Substitutions in a nanobody against an Acinetobacter protein

The target is the lysozyme inhibitor LprI-like N-terminal domain-containing protein from Acinetobacter.

Target sequence: MMKKSLLILTLAMSSEIYAAQICAKSANSFEATECLDKEVKRLRTELNTIYKKVYKQTEARKELDTAQKSWSNYKDQQCGDFVSVDSGYSPSTMIFNLDCQVTLLKQRIEFLKSL

Starting nanobody binder, numbered sequentially along the chain: QVQLVESGGGPVEAGGSLRLSCAASGRTSEIKAIAWFRQAPGKEREFLSVLYVKFGFTSIADSVKGRFTMSRDPAKITVYLQMNGLKPEDTAVYYCAALTSFGTFFDLEEEDIGDWGQGTQVTVSS

Here is the predicted structure of the unmutated complex.
Amino acid sequence: MMKKSLLILTLAMSSEIYAAQICAKSANSFEATECLDKEVKRLRTELNTIYKKVYKQTEARKELDTAQKSWSNYKDQQCGDFVSVDSGYSPSTMIFNLDCQVTLLKQRIEFLKSL
Amino acid sequence: QVQLVESGGGPVEAGGSLRLSCAASGRTSEIKAIAWFRQAPGKEREFLSVLYVKFGFTSIADSVKGRFTMSRDPAKITVYLQMNGLKPEDTAVYYCAALTSFGTFFDLEEEDIGDWGQGTQVTVSS
Repeated sequence: MMKKSLLILTLAMSSEIYAAQICAKSANSFEATECLDKEVKRLRTELNTIYKKVYKQTEARKELDTAQKSWSNYKDQQCGDFVSVDSGYSPSTMIFNLDCQVTLLKQRIEFLKSL
Repeated sequence: QVQLVESGGGPVEAGGSLRLSCAASGRTSEIKAIAWFRQAPGKEREFLSVLYVKFGFTSIADSVKGRFTMSRDPAKITVYLQMNGLKPEDTAVYYCAALTSFGTFFDLEEEDIGDWGQGTQVTVSS
């Protein structure tokens, strides 16, 4: 987000907040779920791109692969299994699942970019 | 692993109906959802529908909404695809698929799929 001057930096921070609120204009929970679903797909593509870049650059490919598999399993347990039980398998389960995935995907992408 | 067996395909006249079945076996407790896809000759595999087993959510692709419905047998890990008002363009191999990880809920992609069935042919004549 560092592009030009300190005055533009404030707008760049708003851009990151905009990404977190990309689905805020949804008219109802069904539209919010569809919007979050598309965001998860977009972030999975972004993760795959940065993962491949890191994979090619590192000598620690086996360790990276193991870490990524463990992270993927953690995501499924936290966003899938935990959220499903915690929400009582309600209709809101999908929104909570997808919101959880967006959060973890963004965190994983940012970490891999820092490598 | 999860094994999936489709049945109920075959020839049908335009305007007719078919009901496809998908029977799951193996490590069925790991199944989060069961989905239907189809592949027409020379085309990519197309998402049709998904049912999330425990909370009963279903999603149907726009291309078949209103004609196709998905249901399950709650006593078994068996799901059905009811296909009404069949058209020649519905001619394809129909696959059932199992998700053992959470992916997305609408317009599933093949990367979301853990296990595929062998497919069943549906042929709709004019």

Every structure and binding effect described here is a computational prediction, not a measurement.

In what direction would changing the binder's CDR3 phenylalanine 102 to isoleucine, phenylalanine 105 to tyrosine and phenylalanine 106 to proline move binding?

Result: Sharply downward, the prediction says, so the starting design remains the baseline. Originally, Phe102 rests on the target's Gly80, Phe105 on its Met94, Asn97 and Leu98, and Phe106 on its Phe30, Thr33, Glu34 and Asp37. The variant cannot be placed reliably, and no single substitution can be blamed.

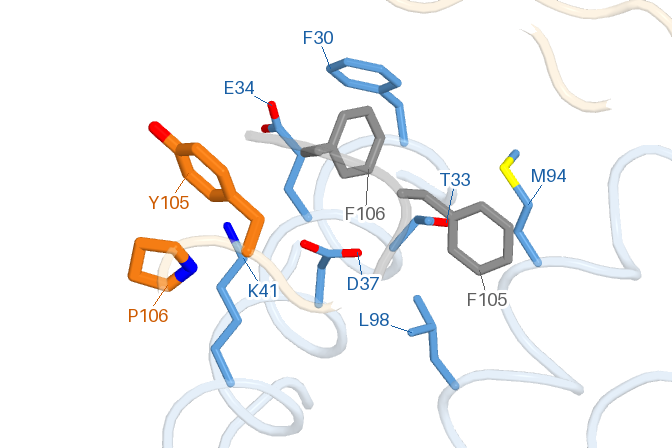
Tyr105 and Pro106 overlaid on the baseline pose near target Phe30, Asp37 and Met94, with old side chains gray, new ones orange and target residues blue. In every panel, a dashed line is a polar contact in that particular model; some don't hold up in repeat predictions, and the text doesn't count them.

Is threonine 104 to methionine, in the binder's CDR3, worth making?

Result: Probably not; binding is predicted to fall steeply. Thr104 fits against the target's Asp37, Val40 and Lys41. The variant's position is uncertain, but methionine may be too long for that space.

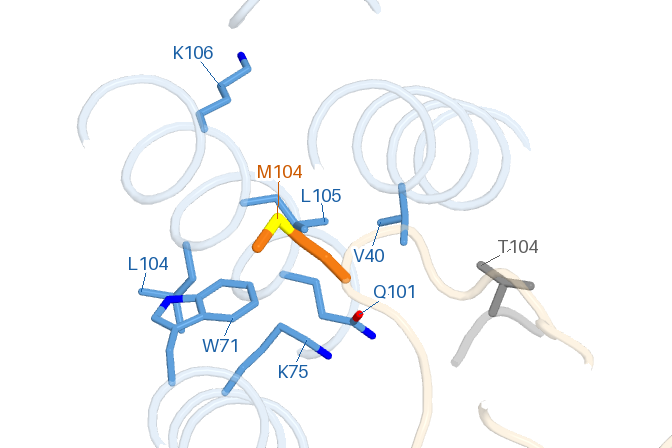
Threonine 104 to methionine, overlaid on the baseline pose near target Val40, Trp71 and Gln101.

Keep or toss the binder's phenylalanine 102 to alanine, threonine 104 to glycine and phenylalanine 106 to leucine?

Result: Toss; predicted binding is far worse. All three shrink side chains that touch the target, plausibly removing too much contact surface, though no dependable structure confirms this.

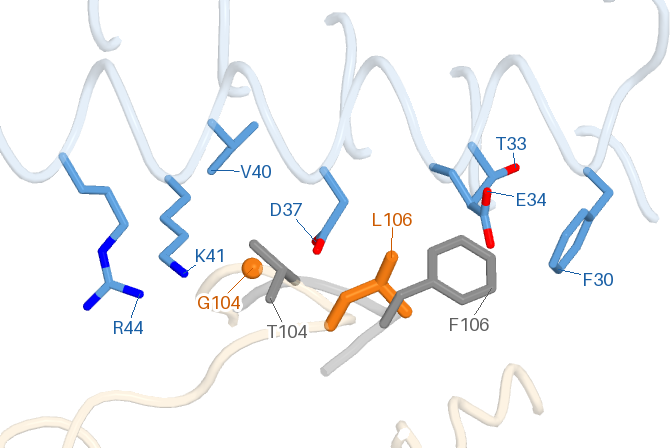
Leu106 and Gly104 near target Phe30, Asp37 and Val40.

Briefly, what does the binder's CDR3 glycine 103 to glutamate do to binding?

Result: No real effect is predicted, and the baseline stands. Glutamate preserves glycine's backbone hydrogen bond to the target's Gln101 and adds a salt bridge to its Arg44. The cost of stripping water from the charges may cancel the gain.

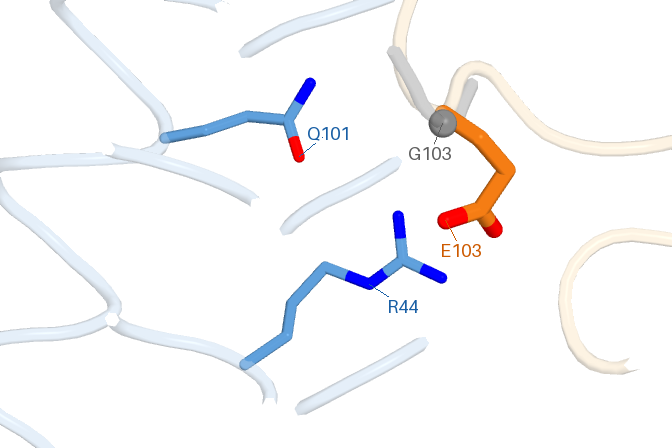
Glycine 103 to glutamate, with target Arg44 and Gln101.

Which way, if any, would the binder's phenylalanine 105 to histidine move binding?

Result: Far downward, as modelled, with no trustworthy placement. The target's Met94 and Leu98 offer a greasy surface that presumably suits phenylalanine better than a smaller, polar ring.

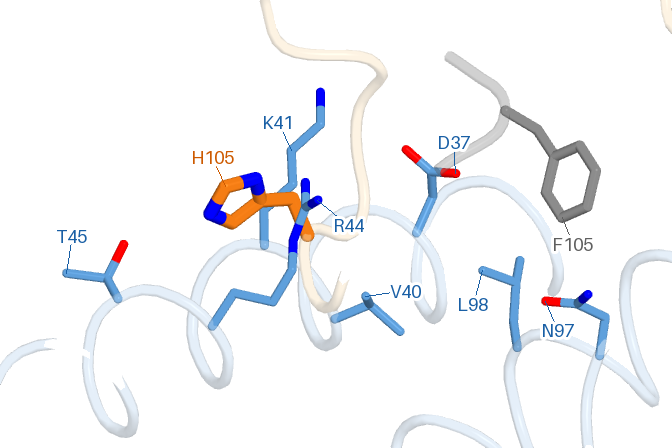
Phenylalanine 105 to histidine, overlaid on the baseline pose near target Asp37, Asn97 and Leu98.

Would phenylalanine 106 to lysine be worthwhile for the binder?

Result: Probably not; a large loss of binding is expected. Although the target's Glu34 and Asp37 are acidic, the positive charge yields no convincing complex. The ring's broad contact, reaching the target's Phe30 and Thr33, seems to matter more.

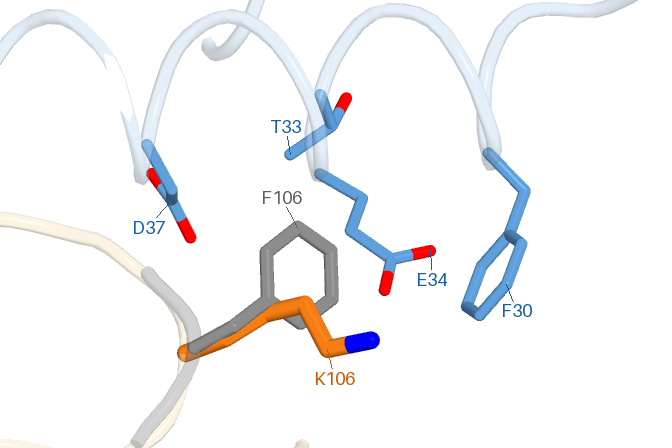
Phenylalanine 106 to lysine, with target Phe30, Thr33, Glu34 and Asp37.

Should the binder's phenylalanine 102 to tyrosine, phenylalanine 105 to glutamate and phenylalanine 106 to arginine be kept or tossed?

Result: Tossed; computed binding worsens greatly, and the binding arrangement is unresolved. Charges replace two nonpolar rings, echoing the lysine trial, but the three effects cannot be separated.

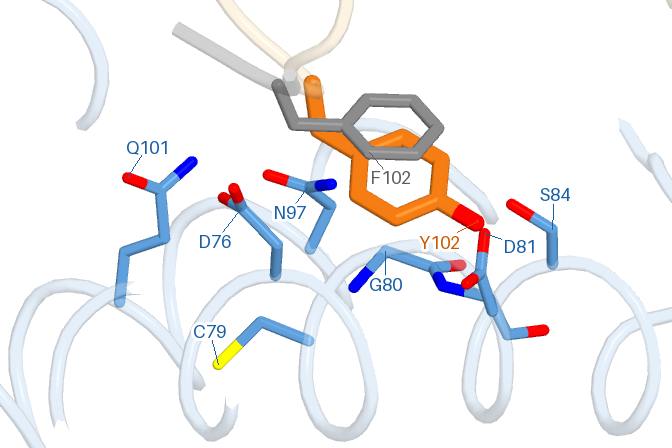
Phenylalanine 102 to tyrosine, overlaid on the baseline pose near target Asp76, Gly80 and Ser84.

In short, how do the binder's lysine 32 to arginine, phenylalanine 102 to tyrosine and glycine 103 to serine affect binding?

Result: They impair it in the prediction. Lys32, in CDR1, forms a salt bridge with the target's Asp81, which arginine could in principle retain. The variant has no reliable placement, so contacts cannot explain the loss.

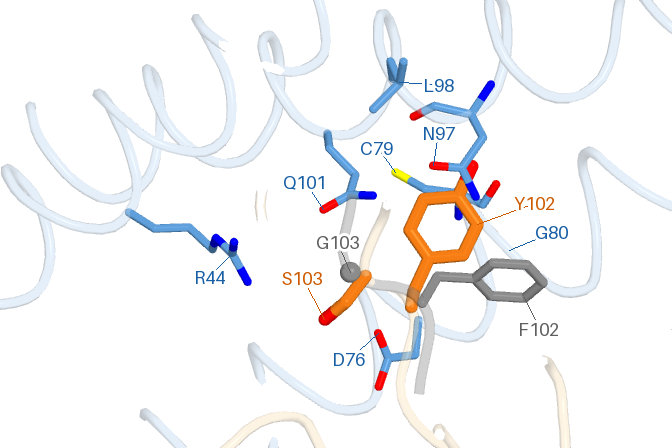
Tyr102 and Ser103 overlaid on the baseline pose near target Asp76, Gly80 and Gln101.

In what direction would the binder's phenylalanine 102 to glutamine shift binding?

Result: Downward, by prediction. The target's Gly80 has no side chain, leaving helix backbone on which a flat ring can lie. Flexible, polar glutamine probably covers it less well, though its placement is uncertain.

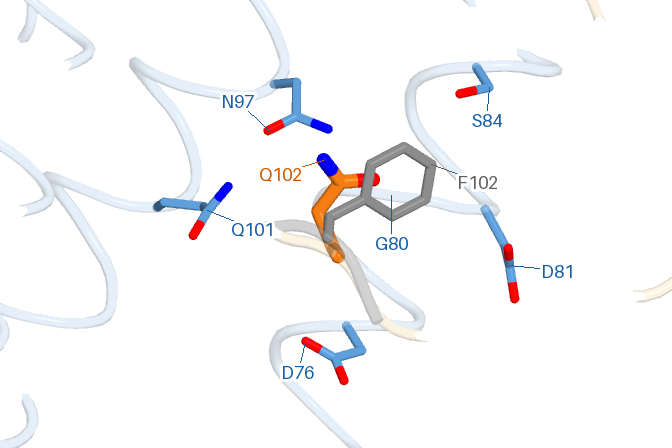
Phenylalanine 102 to glutamine, with target Asp76, Gly80 and Ser84.

Is there reason to change the binder's CDR3 serine 101 to tyrosine?

Result: Not for binding; little change is expected, and serine stays. Its hydrogen bond to the target's Asp76 gives way to tyrosine leaning against that residue, apparently an even trade.

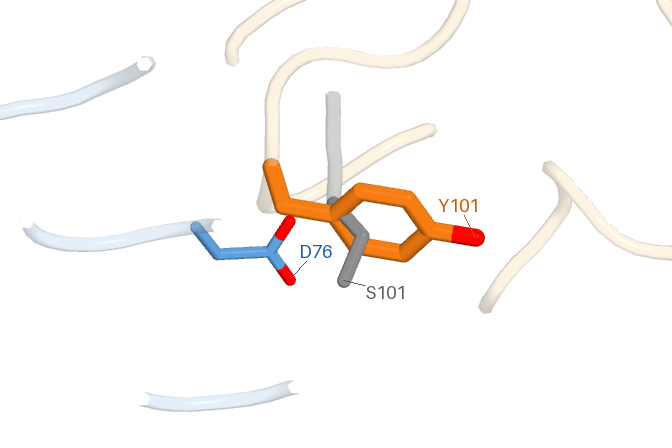
Serine 101 to tyrosine, beside target Asp76.

Keep or toss the binder's serine 101 to threonine?

Result: Keep; predicted binding improves, making this the baseline. Threonine also trades the hydrogen bond for close contact with the target's Asp76. Since tyrosine gains nothing that way, threonine's compact, branched shape may fit better or steady the loop.

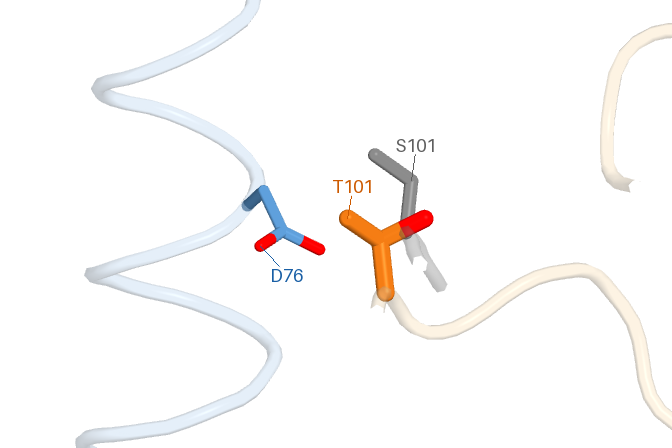
Serine 101 to threonine, beside target Asp76.

Briefly, what does the binder's CDR2 phenylalanine 55 to leucine mean for binding?

Result: A large predicted improvement, and a new baseline. Phe55 touches the target's loop residue Tyr89 and helical Thr93 and Met94. Leucine keeps Tyr89 and Thr93 but releases Met94, while the binder's Glu109 comes against the target's Lys41. The smaller side chain may let the binder seat better, though these contacts hardly explain so large a gain.

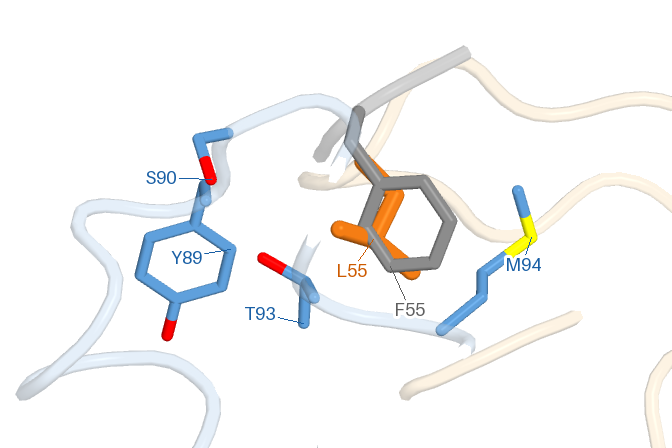
Phenylalanine 55 to leucine, with target Tyr89, Thr93 and Met94.

Which way, if any, would the binder's glycine 103 to glutamine move binding?

Result: Predicted binding stays put, as does the baseline. Glycine by now only grazes the target, whereas glutamine hydrogen-bonds to its Arg44 and, through the backbone, its Gln101. Perhaps offsetting this, the binder's Glu109 and Glu111 lose their snug fit against the target's Lys41 and Arg44, respectively.

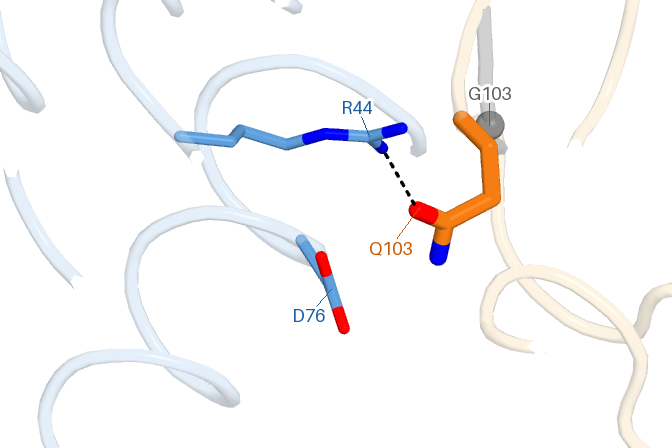
Glycine 103 to glutamine, with target Arg44 and Asp76.

Is threonine 104 to glycine worth it for the binder?

Result: Probably not; binding is predicted to fall. Glycine gives up the target's Val40 and Lys41 and merely brushes its Asp37. The binder also loses Phe106's backbone hydrogen bond to Lys41 and Glu109's contacts with Lys41 and Arg44. Together with methionine, this suggests a pocket sized for threonine.

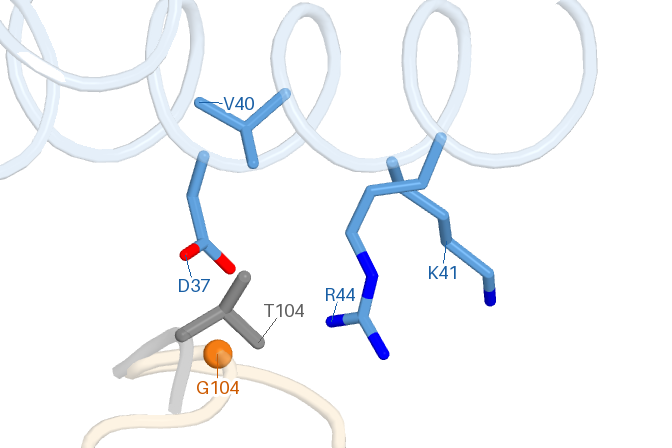
Threonine 104 to glycine, with target Asp37, Val40 and Lys41.

Keep or toss the binder's CDR3 aspartate 112 to glutamate?

Result: Either; computed binding is essentially unaffected, and the baseline retains aspartate. Both acids form a salt bridge with the target's Arg44, and glutamate also presses against it. Hydrogen bonds reshuffle: the binder's Phe102 backbone gains the target's Asp76, and Thr104 gains the target's Lys41 as the Asp107 backbone loses it.

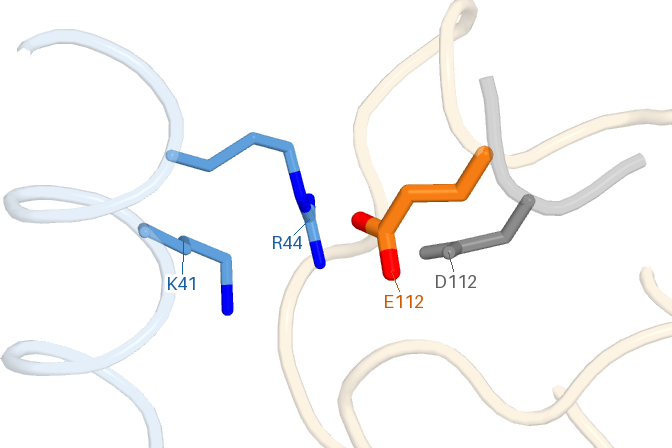
Aspartate 112 to glutamate, with target Lys41 and Arg44.

In short, how do the binder's phenylalanine 102 to tyrosine, glycine 103 to glutamine and glutamate 109 to leucine, all in CDR3, affect binding?

Result: They improve it in the prediction, and all enter the baseline. Tyr102 keeps a ring on the target's Gly80. Gln103 hydrogen-bonds to the target's Lys75 and Asp76 and, through its backbone, Gln101. Leu109 surrenders the salt bridge to the target's Arg44 and scarcely reaches its Lys41, while the binder's Thr104 and Glu111 loosen against the target's Val40 and Arg44. Glutamine alone was neutral, so the credit goes to the combination.

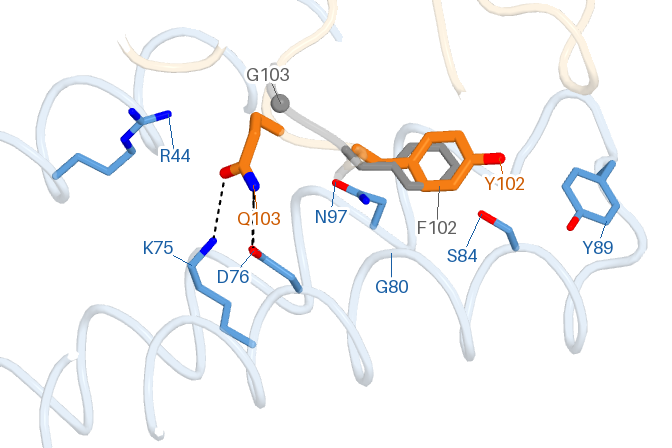
Tyr102 and Gln103, with target Lys75, Asp76 and Gly80.

In what direction would the binder's CDR3 glutamate 111 to phenylalanine move binding?

Result: Steeply downward, as computed, with no dependable placement. An uncharged ring cannot replace glutamate's salt bridge to the target's Arg44, which probably explains the loss.

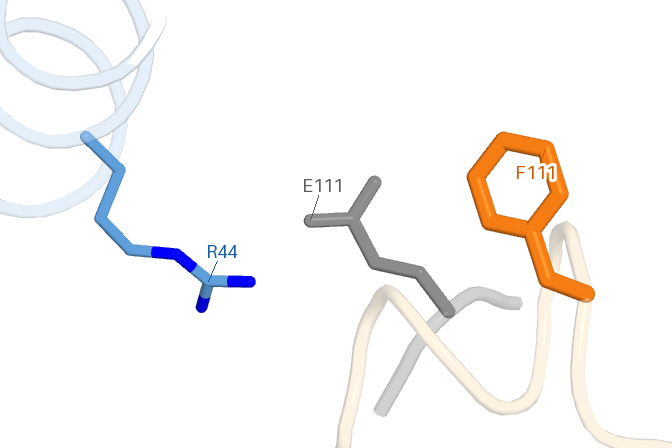
Glutamate 111 to phenylalanine, overlaid on the baseline pose near target Arg44.

Are leucine 55 to isoleucine, phenylalanine 105 to valine and glutamate 111 to arginine worthwhile for the binder?

Result: Probably not; predicted binding drops greatly. Ile55 keeps leucine's contacts. Val105 retains the target's Met94 and Leu98 but exchanges Asn97 for Thr33. The binder's Tyr52 gains the target's Met94, and Gln103 loses its hydrogen bond to the target's Lys75. Arg111 puts positive charge beside the target's Arg44, a likely penalty, though not one tested alone.

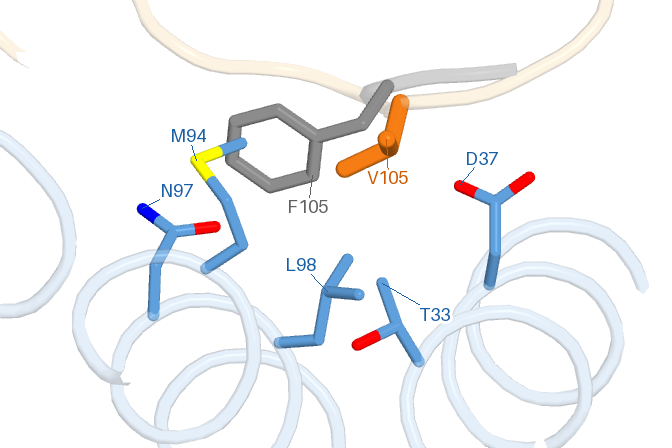
Phenylalanine 105 to valine, with target Thr33, Met94 and Leu98.

The best design carries Leu55, Thr101, Tyr102, Gln103 and Leu109. Its interface is modelled with confidence, and it is predicted to bind far better than the starting design.

Final sequence: QVQLVESGGGPVEAGGSLRLSCAASGRTSEIKAIAWFRQAPGKEREFLSVLYVKLGFTSIADSVKGRFTMSRDPAKITVYLQMNGLKPEDTAVYYCAALTTYQTFFDLLEEDIGDWGQGTQVTVSS

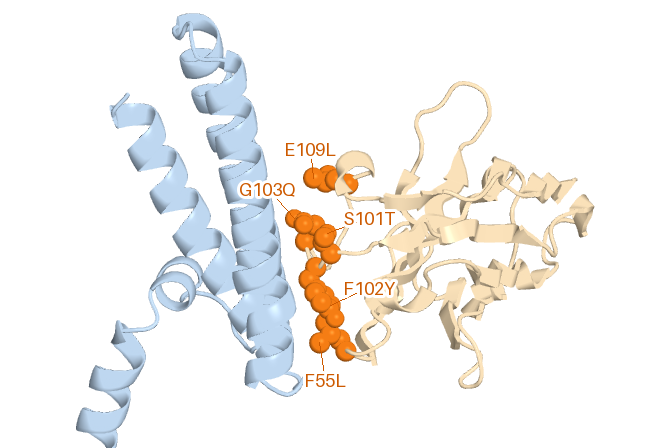
The whole final complex, with the target pale blue, the binder pale orange and substituted side chains as orange spheres.

The predictions favor a CDR3 that lays aromatic rings on the target's helices: Phe105 on Met94 and Leu98, Phe106 by Phe30, and a ring at 102 over Gly80. Between them, binder position 104 prefers threonine to longer methionine or bare glycine. The backbone of this stretch hydrogen-bonds to the target's Asp37, Lys41 and Gln101.

Around this core, they favor threonine at binder position 101, leucine over phenylalanine at 55, and an acid at 111 facing the target's Arg44, with either acid serving at 112. Gln103 shows a benefit only in company with Tyr102 and Leu109. The binder's Lys32, Lys54, Phe57 and Asp107 also touch the target but are never tested alone.

The predictions argue against polar or charged replacements for the CDR3 rings, against removing or reversing the charge at 111, and against assuming that an extra salt bridge or hydrogen bond will help.